Scientist: The target is Transcriptional Coactivator p15 (PC4) from Clostridia: MITINKSGNEQLRIQSGTYKGIEYIDIRVYYYNAAQQEWKPSRKGVAFKRELLLEVVRALEQVAGEHKQQAS

The starting antibody Fv, numbered sequentially along each chain, is: VH: QVQLQQSGAELMKPGASVKISCKATGYTFTSTIMEWVKQRPGHGLEWIGEIRPSSGSTNYNEKFKGKATFTADTSSNTAYMQLSSLTSEDSAVYYCARANTASLDFSFYWGQGTSVTVSS VL: DIKMTQSPSSMYASLGERVTITCKASQDVNNFISWFQQKPGKSPKTLIYRAAILADGVPSRFSGSGSGQDYSLTISSLEYEDMGIYYCLQLNGSNMTFGSGTKLEIK

Modelled complex:
């Protein structure tokens, strides 16, 4: 599990999981519930089968390239 | 909007068969799983089984094998459950529910229910 | 063959009280558990899925927690509209299994 801080009480969590033999990747906003002293998942997120992971990475690299092109 | 419209109440005799329909609108019928659930008066919810409309693949609770049969018609976006050899034990409200497997969130959206009454 | 033990079977609570309902699975269900509310004469409504994710349109006073075999649904401050029967469902096994239900009544 990889955690990226979004704000004081929100994290972006990237993790893999398995459901009935299907491997998947979940990217999701977690929020801190102070009353329960727990980080909880939110509706804000996506899950996809692991077989799509390389395609998602390539797409993110293309978006990053668009930003670098605009900044140059 | 997701909507599951089930067929109307059925009054049946012992030994007959009944077919309940569940028409789906507001989402891609073939990208999800349709669940079927039984609720007897004063009893809880009982999972009957499921069908994947894209393939016609089914999975039944062992208790309902031979009792329930699922089909789906992708041209009309309608799932069906047939109950055979009806007895008083089959008197219940039957629900269809869509499980959102396309996004791996597995949230359920429920139909309004179909009452089946088996009497002599 | 995963069994779900839901407790309590019924309860009375006052407006504004914190209410907790529990479900124990006979084996690890890997957070594949949902919570439903059923009001009299109505079909069930999804409250929580994947153990702790609040379904769209559900008030934030509802929350889910737990992992492994032990899960709970909490209503932080009870309101009149929360009266009904609550069910858990495990969907990690080949067969799905509902808990027996908890009837919540407001005094």
């Amino acid at each position: 599990m990889i955690t990226i801080n979004k704000s004081g009480n929100e994290q972006l969590r990237i993790q893999s999981g398995t459901y009935k033999g299907i491997e998947y990747i979940d990217i999701r906003v977690y929020y801190y519930n102070a009353a329960q002293q727990e980080w909880k998942p939110s509706r804000k997120g996506v899950a996809f089968k692991r077989e799509l992971l390389l395609e998602v990475v390539r797409a993110l690299e293309q978006v990053a390239g668009e930003h670098k092109q605009q900044a140059s | 909007q997701v909507q599951l419209q089930q067929s109307g109440a059925e009054l049946m005799k012992p030994g007959a068969s009944v077919k309940i329909s569940c028409k789906a609108t507001g989402y891609t019928f073939t990208s999800t799983i349709m669940e079927w659930v039984k609720q007897r008066p004063g009893h809880g919810l009982e999972w009957i089984g499921e069908i994947r409309p894209s393939s016609g693949s089914t999975n039944y609770n062992e208790k309902f094998k031979g009792k329930a049969t699922f089909t789906a018609d992708t041209s009309s976006n309608t799932a069906y459950m047939q109950l055979s050899s009806l007895t008083s034990e089959d008197s219940a409200v039957y629900y269809c529910a869509r499980a959102n497997t396309a996004s791996l969130d597995f949230s359920f959206y429920w139909g309004q229910g179909t009452s089946v009454t088996v009497s002599s | 063959d995963i069994k779900m033990t839901q407790s309590p079977s019924s309860m009375y609570a006052s407006l504004g009280e914190r209410v907790t309902i529990t479900c124990k699975a006979s084996q690890d269900v890997n957070n594949f558990i949902s919570w439903f509310q059923q009001k009299p004469g109505k079909s069930p409504k999804t409250l929580i899925y994947r153990a702790a994710i609040l379904a769209d349109g559900v008030p934030s006073r509802f929350s889910g927690s737990g992992s492994g075999q032990d899960y709970s649904l909490t209503i932080s401050s009870l309101e009149y509209e929360d009266m009904g029967i609550y069910y858990c469902l495990q969907l990690n096994g080949s067969n799905m299994t509902f808990g027996s239900g908890t009837k919540l009544e407001i005094k």

Colleague: Every structure and binding outcome here is a computed prediction, not a measurement.

Scientist: True or false: heavy-chain Ser103→Ala + Phe106→Trp + light-chain Ala52→Ser binds about as well as the starting design.

Colleague: False; predicted binding is worse. In the parent, these positions respectively graze target Ala47, pack against Tyr19 and rest on Pro41. The mutant has no reliable pose, so the cause is unclear.

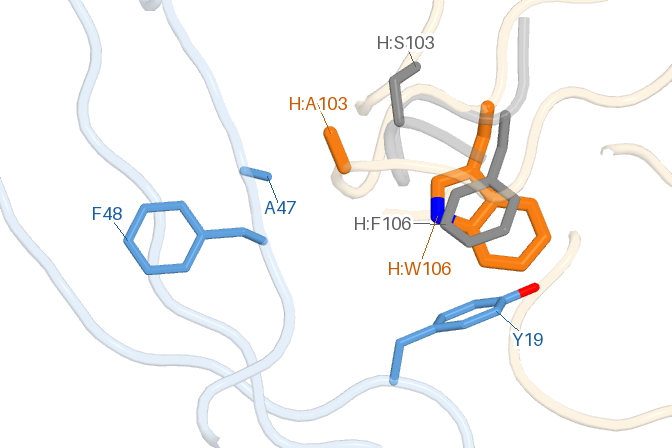
Heavy-chain Phe106→Trp + Ser103→Ala overlaid near target Tyr19, Ala47 and Phe48, with old side chains gray, new ones orange and target residues blue. Dashes in these pictures mark polar contacts in a single prediction; the description keeps to bonds found in a majority of the models.

Scientist: Could heavy-chain Leu104→Phe + Phe106→Trp cost some grip?

Colleague: Yes, the predicted grip loosens. The parent's Leu104, in CDR-H3, nestles against target Tyr24, Ala47 and Phe48. Two larger side chains may crowd the interface, though the mutant's placement is uncertain.

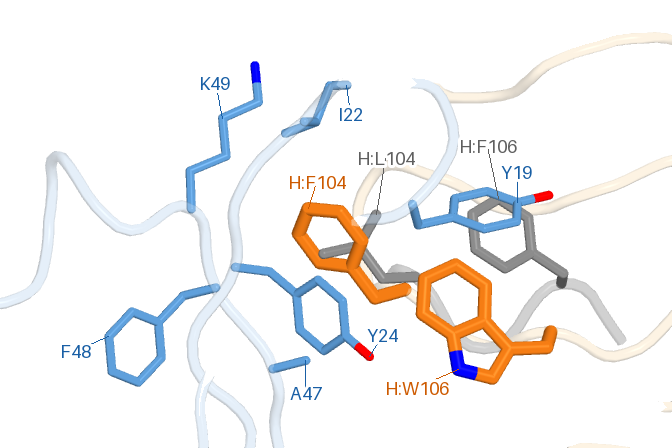
Heavy-chain Leu104→Phe + Phe106→Trp beside target Tyr19, Tyr24, Ala47 and Phe48.

Scientist: Would heavy-chain Phe106→Met + light-chain Ile53→Val hold more firmly?

Colleague: No, less firmly in the model, with no dependable pose. Methionine removes the ring against target Tyr19, while valine shortens a CDR-L2 side chain lying against target Arg28, Pro41 and Arg43. Either might cost packing.

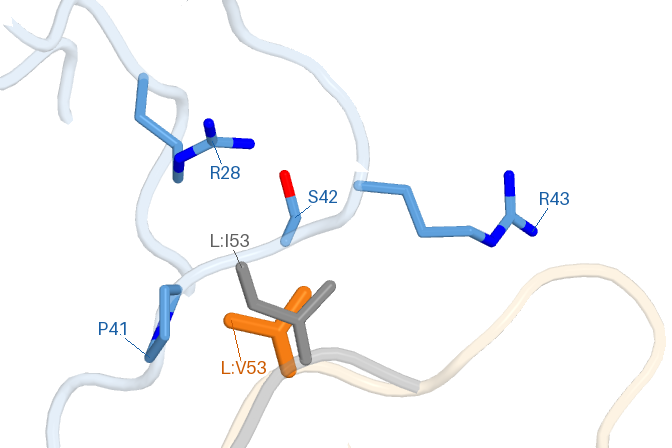
Light-chain Ile53→Val overlaid near target Arg28, Pro41 and Arg43.

Scientist: Assess whether heavy-chain Phe106→Tyr + light-chain Arg50→Met + Leu91→Tyr damages binding.

Colleague: It does; predicted binding suffers and no clear pose emerges. Methionine cannot keep Arg50's salt bridge to target Asp26, though it removes a like charge near target Arg28. Both new tyrosines replace residues contacting target Tyr19.

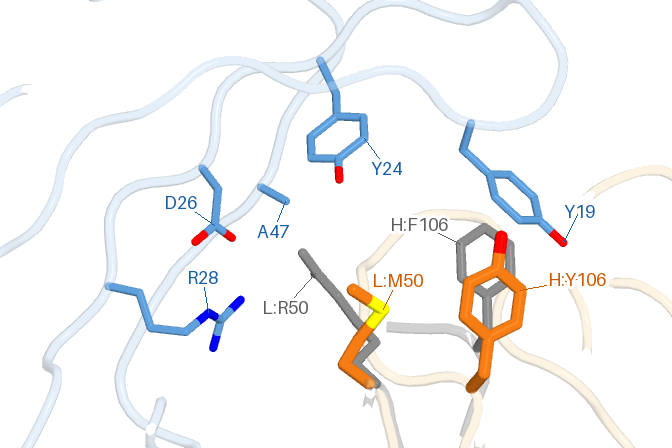
Light-chain Arg50→Met + heavy-chain Phe106→Tyr overlaid near target Tyr19, Asp26 and Arg28.

Scientist: Does light-chain Phe32→Arg + Ala52→Ser weaken or strengthen binding?

Colleague: Neither; the prediction is about steady, and the parent stays. These positions lose their packing on target Tyr19, Tyr24 and Pro41, and the pose shifts. New contacts may compensate: heavy-chain Ile33 meets target Lys20 and Ile22, and heavy-chain Glu35 hydrogen-bonds to target Tyr19.

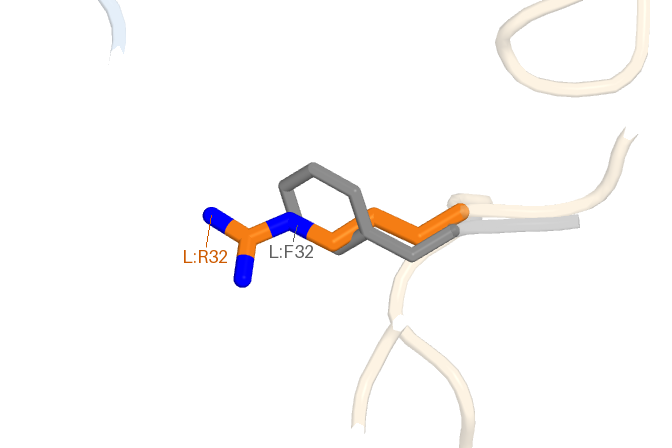
Light-chain Phe32→Arg, with the parent overlaid on the new pose and no target residue close enough to draw.

Scientist: True or false: heavy-chain Phe106→Tyr + light-chain Ile53→Leu + Asp56→Glu leaves binding about equal.

Colleague: False; computed binding is worse, without a trustworthy pose. The parent's Asp56 only brushes target Arg43, so I suspect the altered shapes at the two packing positions, 106 and 53.

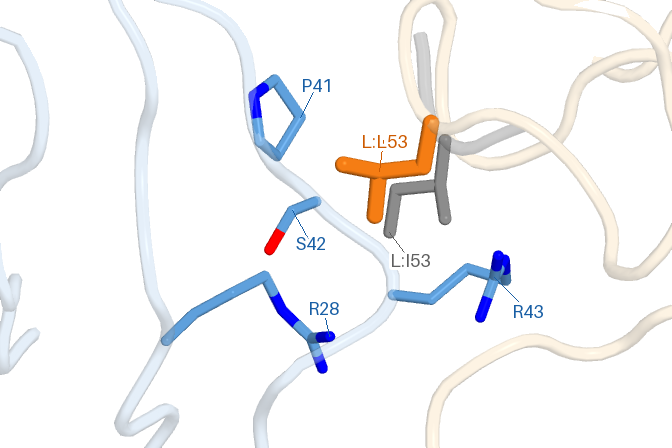
Light-chain Ile53→Leu overlaid near target Arg28, Pro41 and Arg43.

Scientist: Could light-chain Leu91→Asp + Ser94→Asp loosen the grip?

Colleague: No, the predicted grip tightens greatly, and this becomes the parent. In CDR-L3, Leu91 offered target Tyr19 a backbone hydrogen bond; Asp91 both hydrogen-bonds to it and packs against it. Position 94 loses its faint touch on target Lys20, while light-chain Ser65 gains a hydrogen bond to target Glu38. A carboxylate plausibly suits tyrosine's hydroxyl, but neither edit is tested alone.

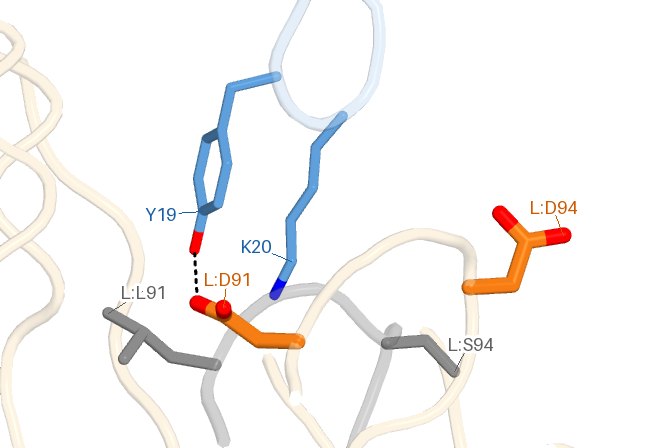
Light-chain Leu91→Asp + Ser94→Asp beside target Tyr19 and Lys20.

Scientist: Would heavy-chain Glu50→Gln + Leu104→Thr + light-chain Phe32→Tyr give a firmer hold?

Colleague: No, a far weaker one is expected, and the pose is unresolved. Glutamine lacks the charge for Glu50's salt bridge to target Lys20. Small, polar threonine may underfill Leu104's patch, which now includes target Lys49, and tyrosine adds a hydroxyl to the ring against target Tyr19.

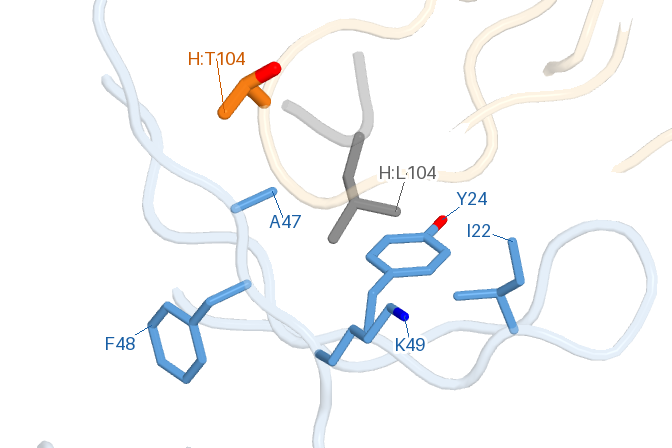
Heavy-chain Leu104→Thr overlaid near target Tyr24, Ala47, Phe48 and Lys49.

Scientist: Assess whether heavy-chain Thr101→Val + light-chain Tyr49→Ile harms binding.

Colleague: It does, severely, in the prediction. Position 101 keeps target Ile22 but trades Tyr19 for Lys20, and framework position 49 stops brushing target Arg43. Light-chain Leu54 and Ser63 lose hydrogen bonds to target Arg43 and Gln36, and heavy-chain Leu104 leaves target Lys49, suggesting a wider disturbance.

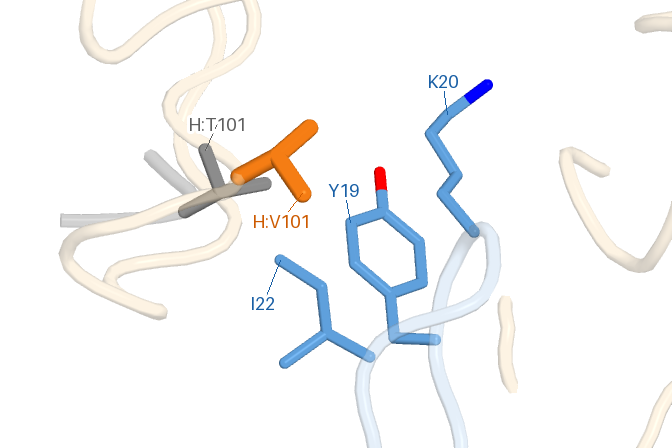
Heavy-chain Thr101→Val beside target Tyr19, Lys20 and Ile22.

Scientist: Does heavy-chain Ile33→Met + Ala99→Val + light-chain Met96→Asn weaken or strengthen binding?

Colleague: It greatly strengthens predicted binding, giving a new parent. Met33 keeps the packing on target Lys20, Val99 presses against target Tyr19 where alanine hardly reached, and Asn96 turns a glancing contact with target Lys20 into a hydrogen bond. Together, better filling and a polar partner seem to outweigh heavy-chain Glu35's lost salt bridge to that lysine.

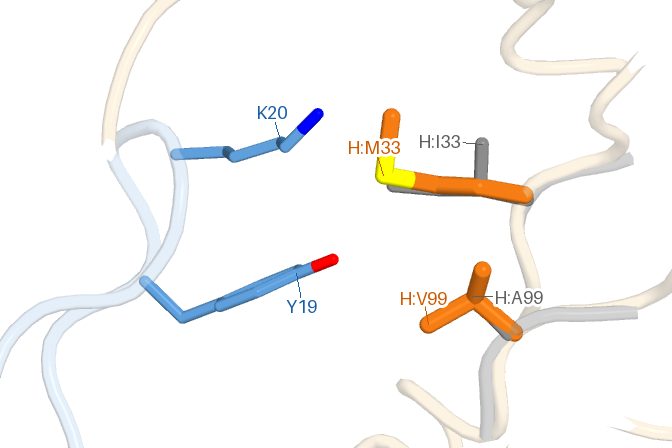
Heavy-chain Ile33→Met + Ala99→Val beside target Tyr19 and Lys20.

Scientist: True or false: heavy-chain Thr32→Asp + Ser103→Glu + light-chain Leu54→Ser binds about like the parent.

Colleague: True, as modelled, so the parent stays. Position 32 still makes no lasting contact, and 103 still skims target Ala47. Position 54 loses its backbone hydrogen bond to target Arg43, and light-chain Ser65 its bond to target Glu38, apparently at little net cost.

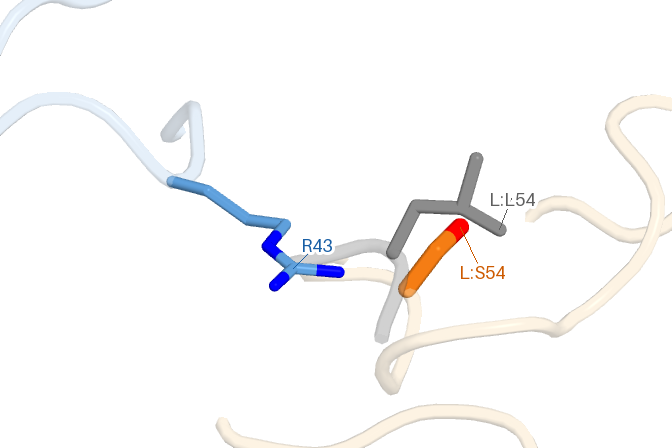
Light-chain Leu54→Ser beside target Arg43.

Scientist: Could heavy-chain Phe106→Leu + light-chain Arg50→His + Asp56→Thr cost some grip?

Colleague: Yes, the predicted grip loosens sharply. Leu106 keeps target Tyr19 but loses Tyr24, and His50 lacks the hydrogen bond arginine makes to that same Tyr24 in this parent. Position 56 still grazes target Arg43. Both shorter residues probably reach Tyr24 poorly, and light-chain Phe32's new packing on target Thr18 and Tyr24 does not make up the loss.

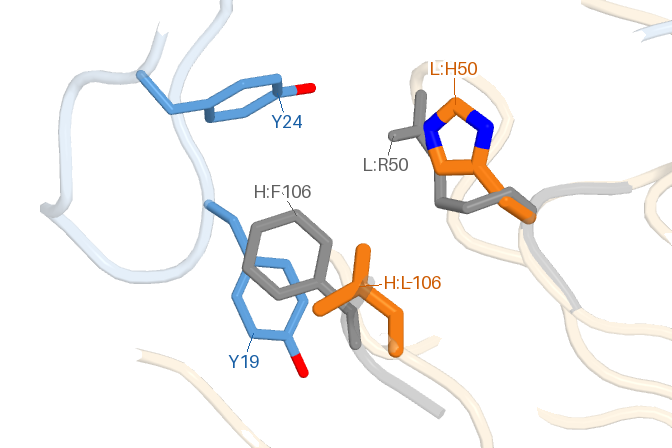
Heavy-chain Phe106→Leu + light-chain Arg50→His beside target Tyr19 and Tyr24.

Scientist: Would heavy-chain Ser107→Glu + light-chain Phe32→Leu hold on more firmly?

Colleague: No, far less firmly by prediction, with no settled pose. The parent's Ser107 has no regular target contact, whereas Phe32, in CDR-L1, lies against target Tyr19. Losing that ring may matter, although the earlier arginine mutant coped in a shifted pose.

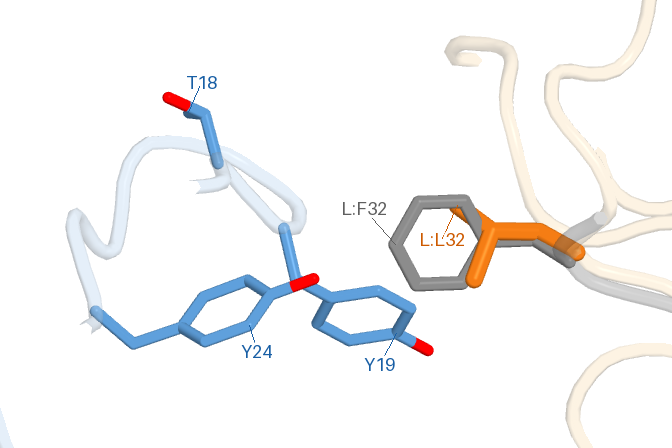
Light-chain Phe32→Leu overlaid near target Thr18, Tyr19 and Tyr24.

Scientist: Assess whether light-chain Arg50→Pro + Leu54→Ile damages binding.

Colleague: It does; modelled binding suffers. The hydrogen bonds to target Tyr24 and Arg43 both disappear, though light-chain Phe32 gains packing on target Tyr24 and Ser65 bonds to target Lys40. Since an earlier mutant tolerates losing the Arg43 bond, proline, which cannot donate a hydrogen bond, is the likelier cause.

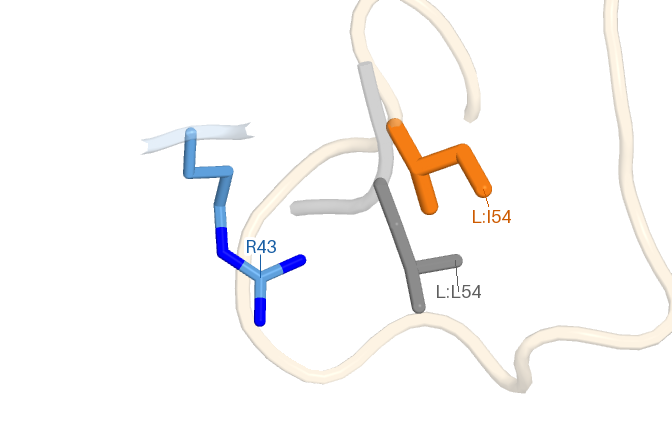
Light-chain Leu54→Ile beside target Arg43.

Scientist: Does heavy-chain Leu104→Val + light-chain Arg50→Asp + Gly93→Asn weaken or strengthen binding?

Colleague: It weakens predicted binding greatly, leaving no credible pose. Valine may underfill leucine's patch, aspartate reverses the charge facing target Tyr24, and asparagine adds bulk where glycine brushes target Lys20. Their effects cannot be separated.

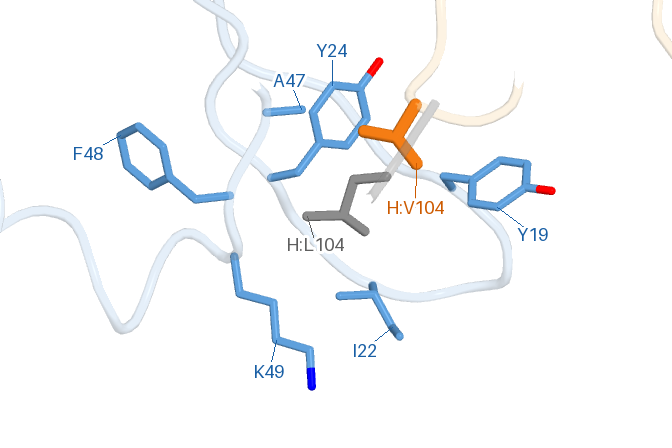
Heavy-chain Leu104→Val beside target Tyr24, Ala47, Phe48 and Lys49.

Scientist: True or false: light-chain Phe32→Leu + Leu54→Ser binds about as well as the parent.

Colleague: False; predicted binding is far worse, and the pose is doubtful. Ser54 is tolerated in an earlier combination, while both Leu32 mutants fare badly. That suggests leucine poorly replaces the ring against target Tyr19.

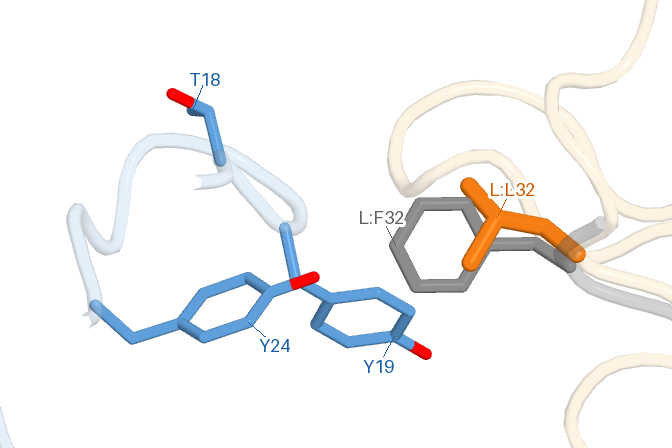
Light-chain Phe32→Leu overlaid beside target Thr18, Tyr19 and Tyr24.

Scientist: Which design comes out best?

Colleague: The one carrying heavy-chain Ile33→Met + Ala99→Val + light-chain Leu91→Asp + Ser94→Asp + Met96→Asn, predicted to bind far better than the start: VH: QVQLQQSGAELMKPGASVKISCKATGYTFTSTMMEWVKQRPGHGLEWIGEIRPSSGSTNYNEKFKGKATFTADTSSNTAYMQLSSLTSEDSAVYYCARVNTASLDFSFYWGQGTSVTVSS VL: DIKMTQSPSSMYASLGERVTITCKASQDVNNFISWFQQKPGKSPKTLIYRAAILADGVPSRFSGSGSGQDYSLTISSLEYEDMGIYYCLQDNGDNNTFGSGTKLEIK

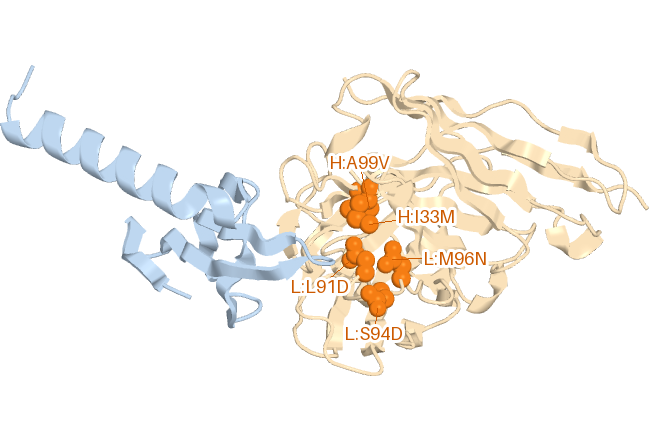
The whole final complex, with the target pale blue, the binder pale orange and changed side chains as orange spheres.

Scientist: What does this target want from a binder?

Colleague: The predictions favor surrounding target Tyr19 with heavy-chain Val99, Thr101 and Phe106, light-chain Phe32, and a hydrogen-bonding light-chain Asp91. Target Lys20 suits packing from heavy-chain Met33, a negative charge at heavy-chain Glu50 and a polar light-chain Asn96.

They also favor a medium-sized hydrophobic heavy-chain Leu104 against target Tyr24, Ala47, Phe48 and Lys49, a long hydrogen-bond donor like light-chain Arg50 for target Tyr24, and light-chain Ile53 against target Arg28, Pro41 and Arg43.

They disfavor resizing heavy-chain 104 or 106, replacing light-chain Arg50 or Ile53, and putting leucine at light-chain 32. Every mutant combines edits, so these single-position preferences remain inferences.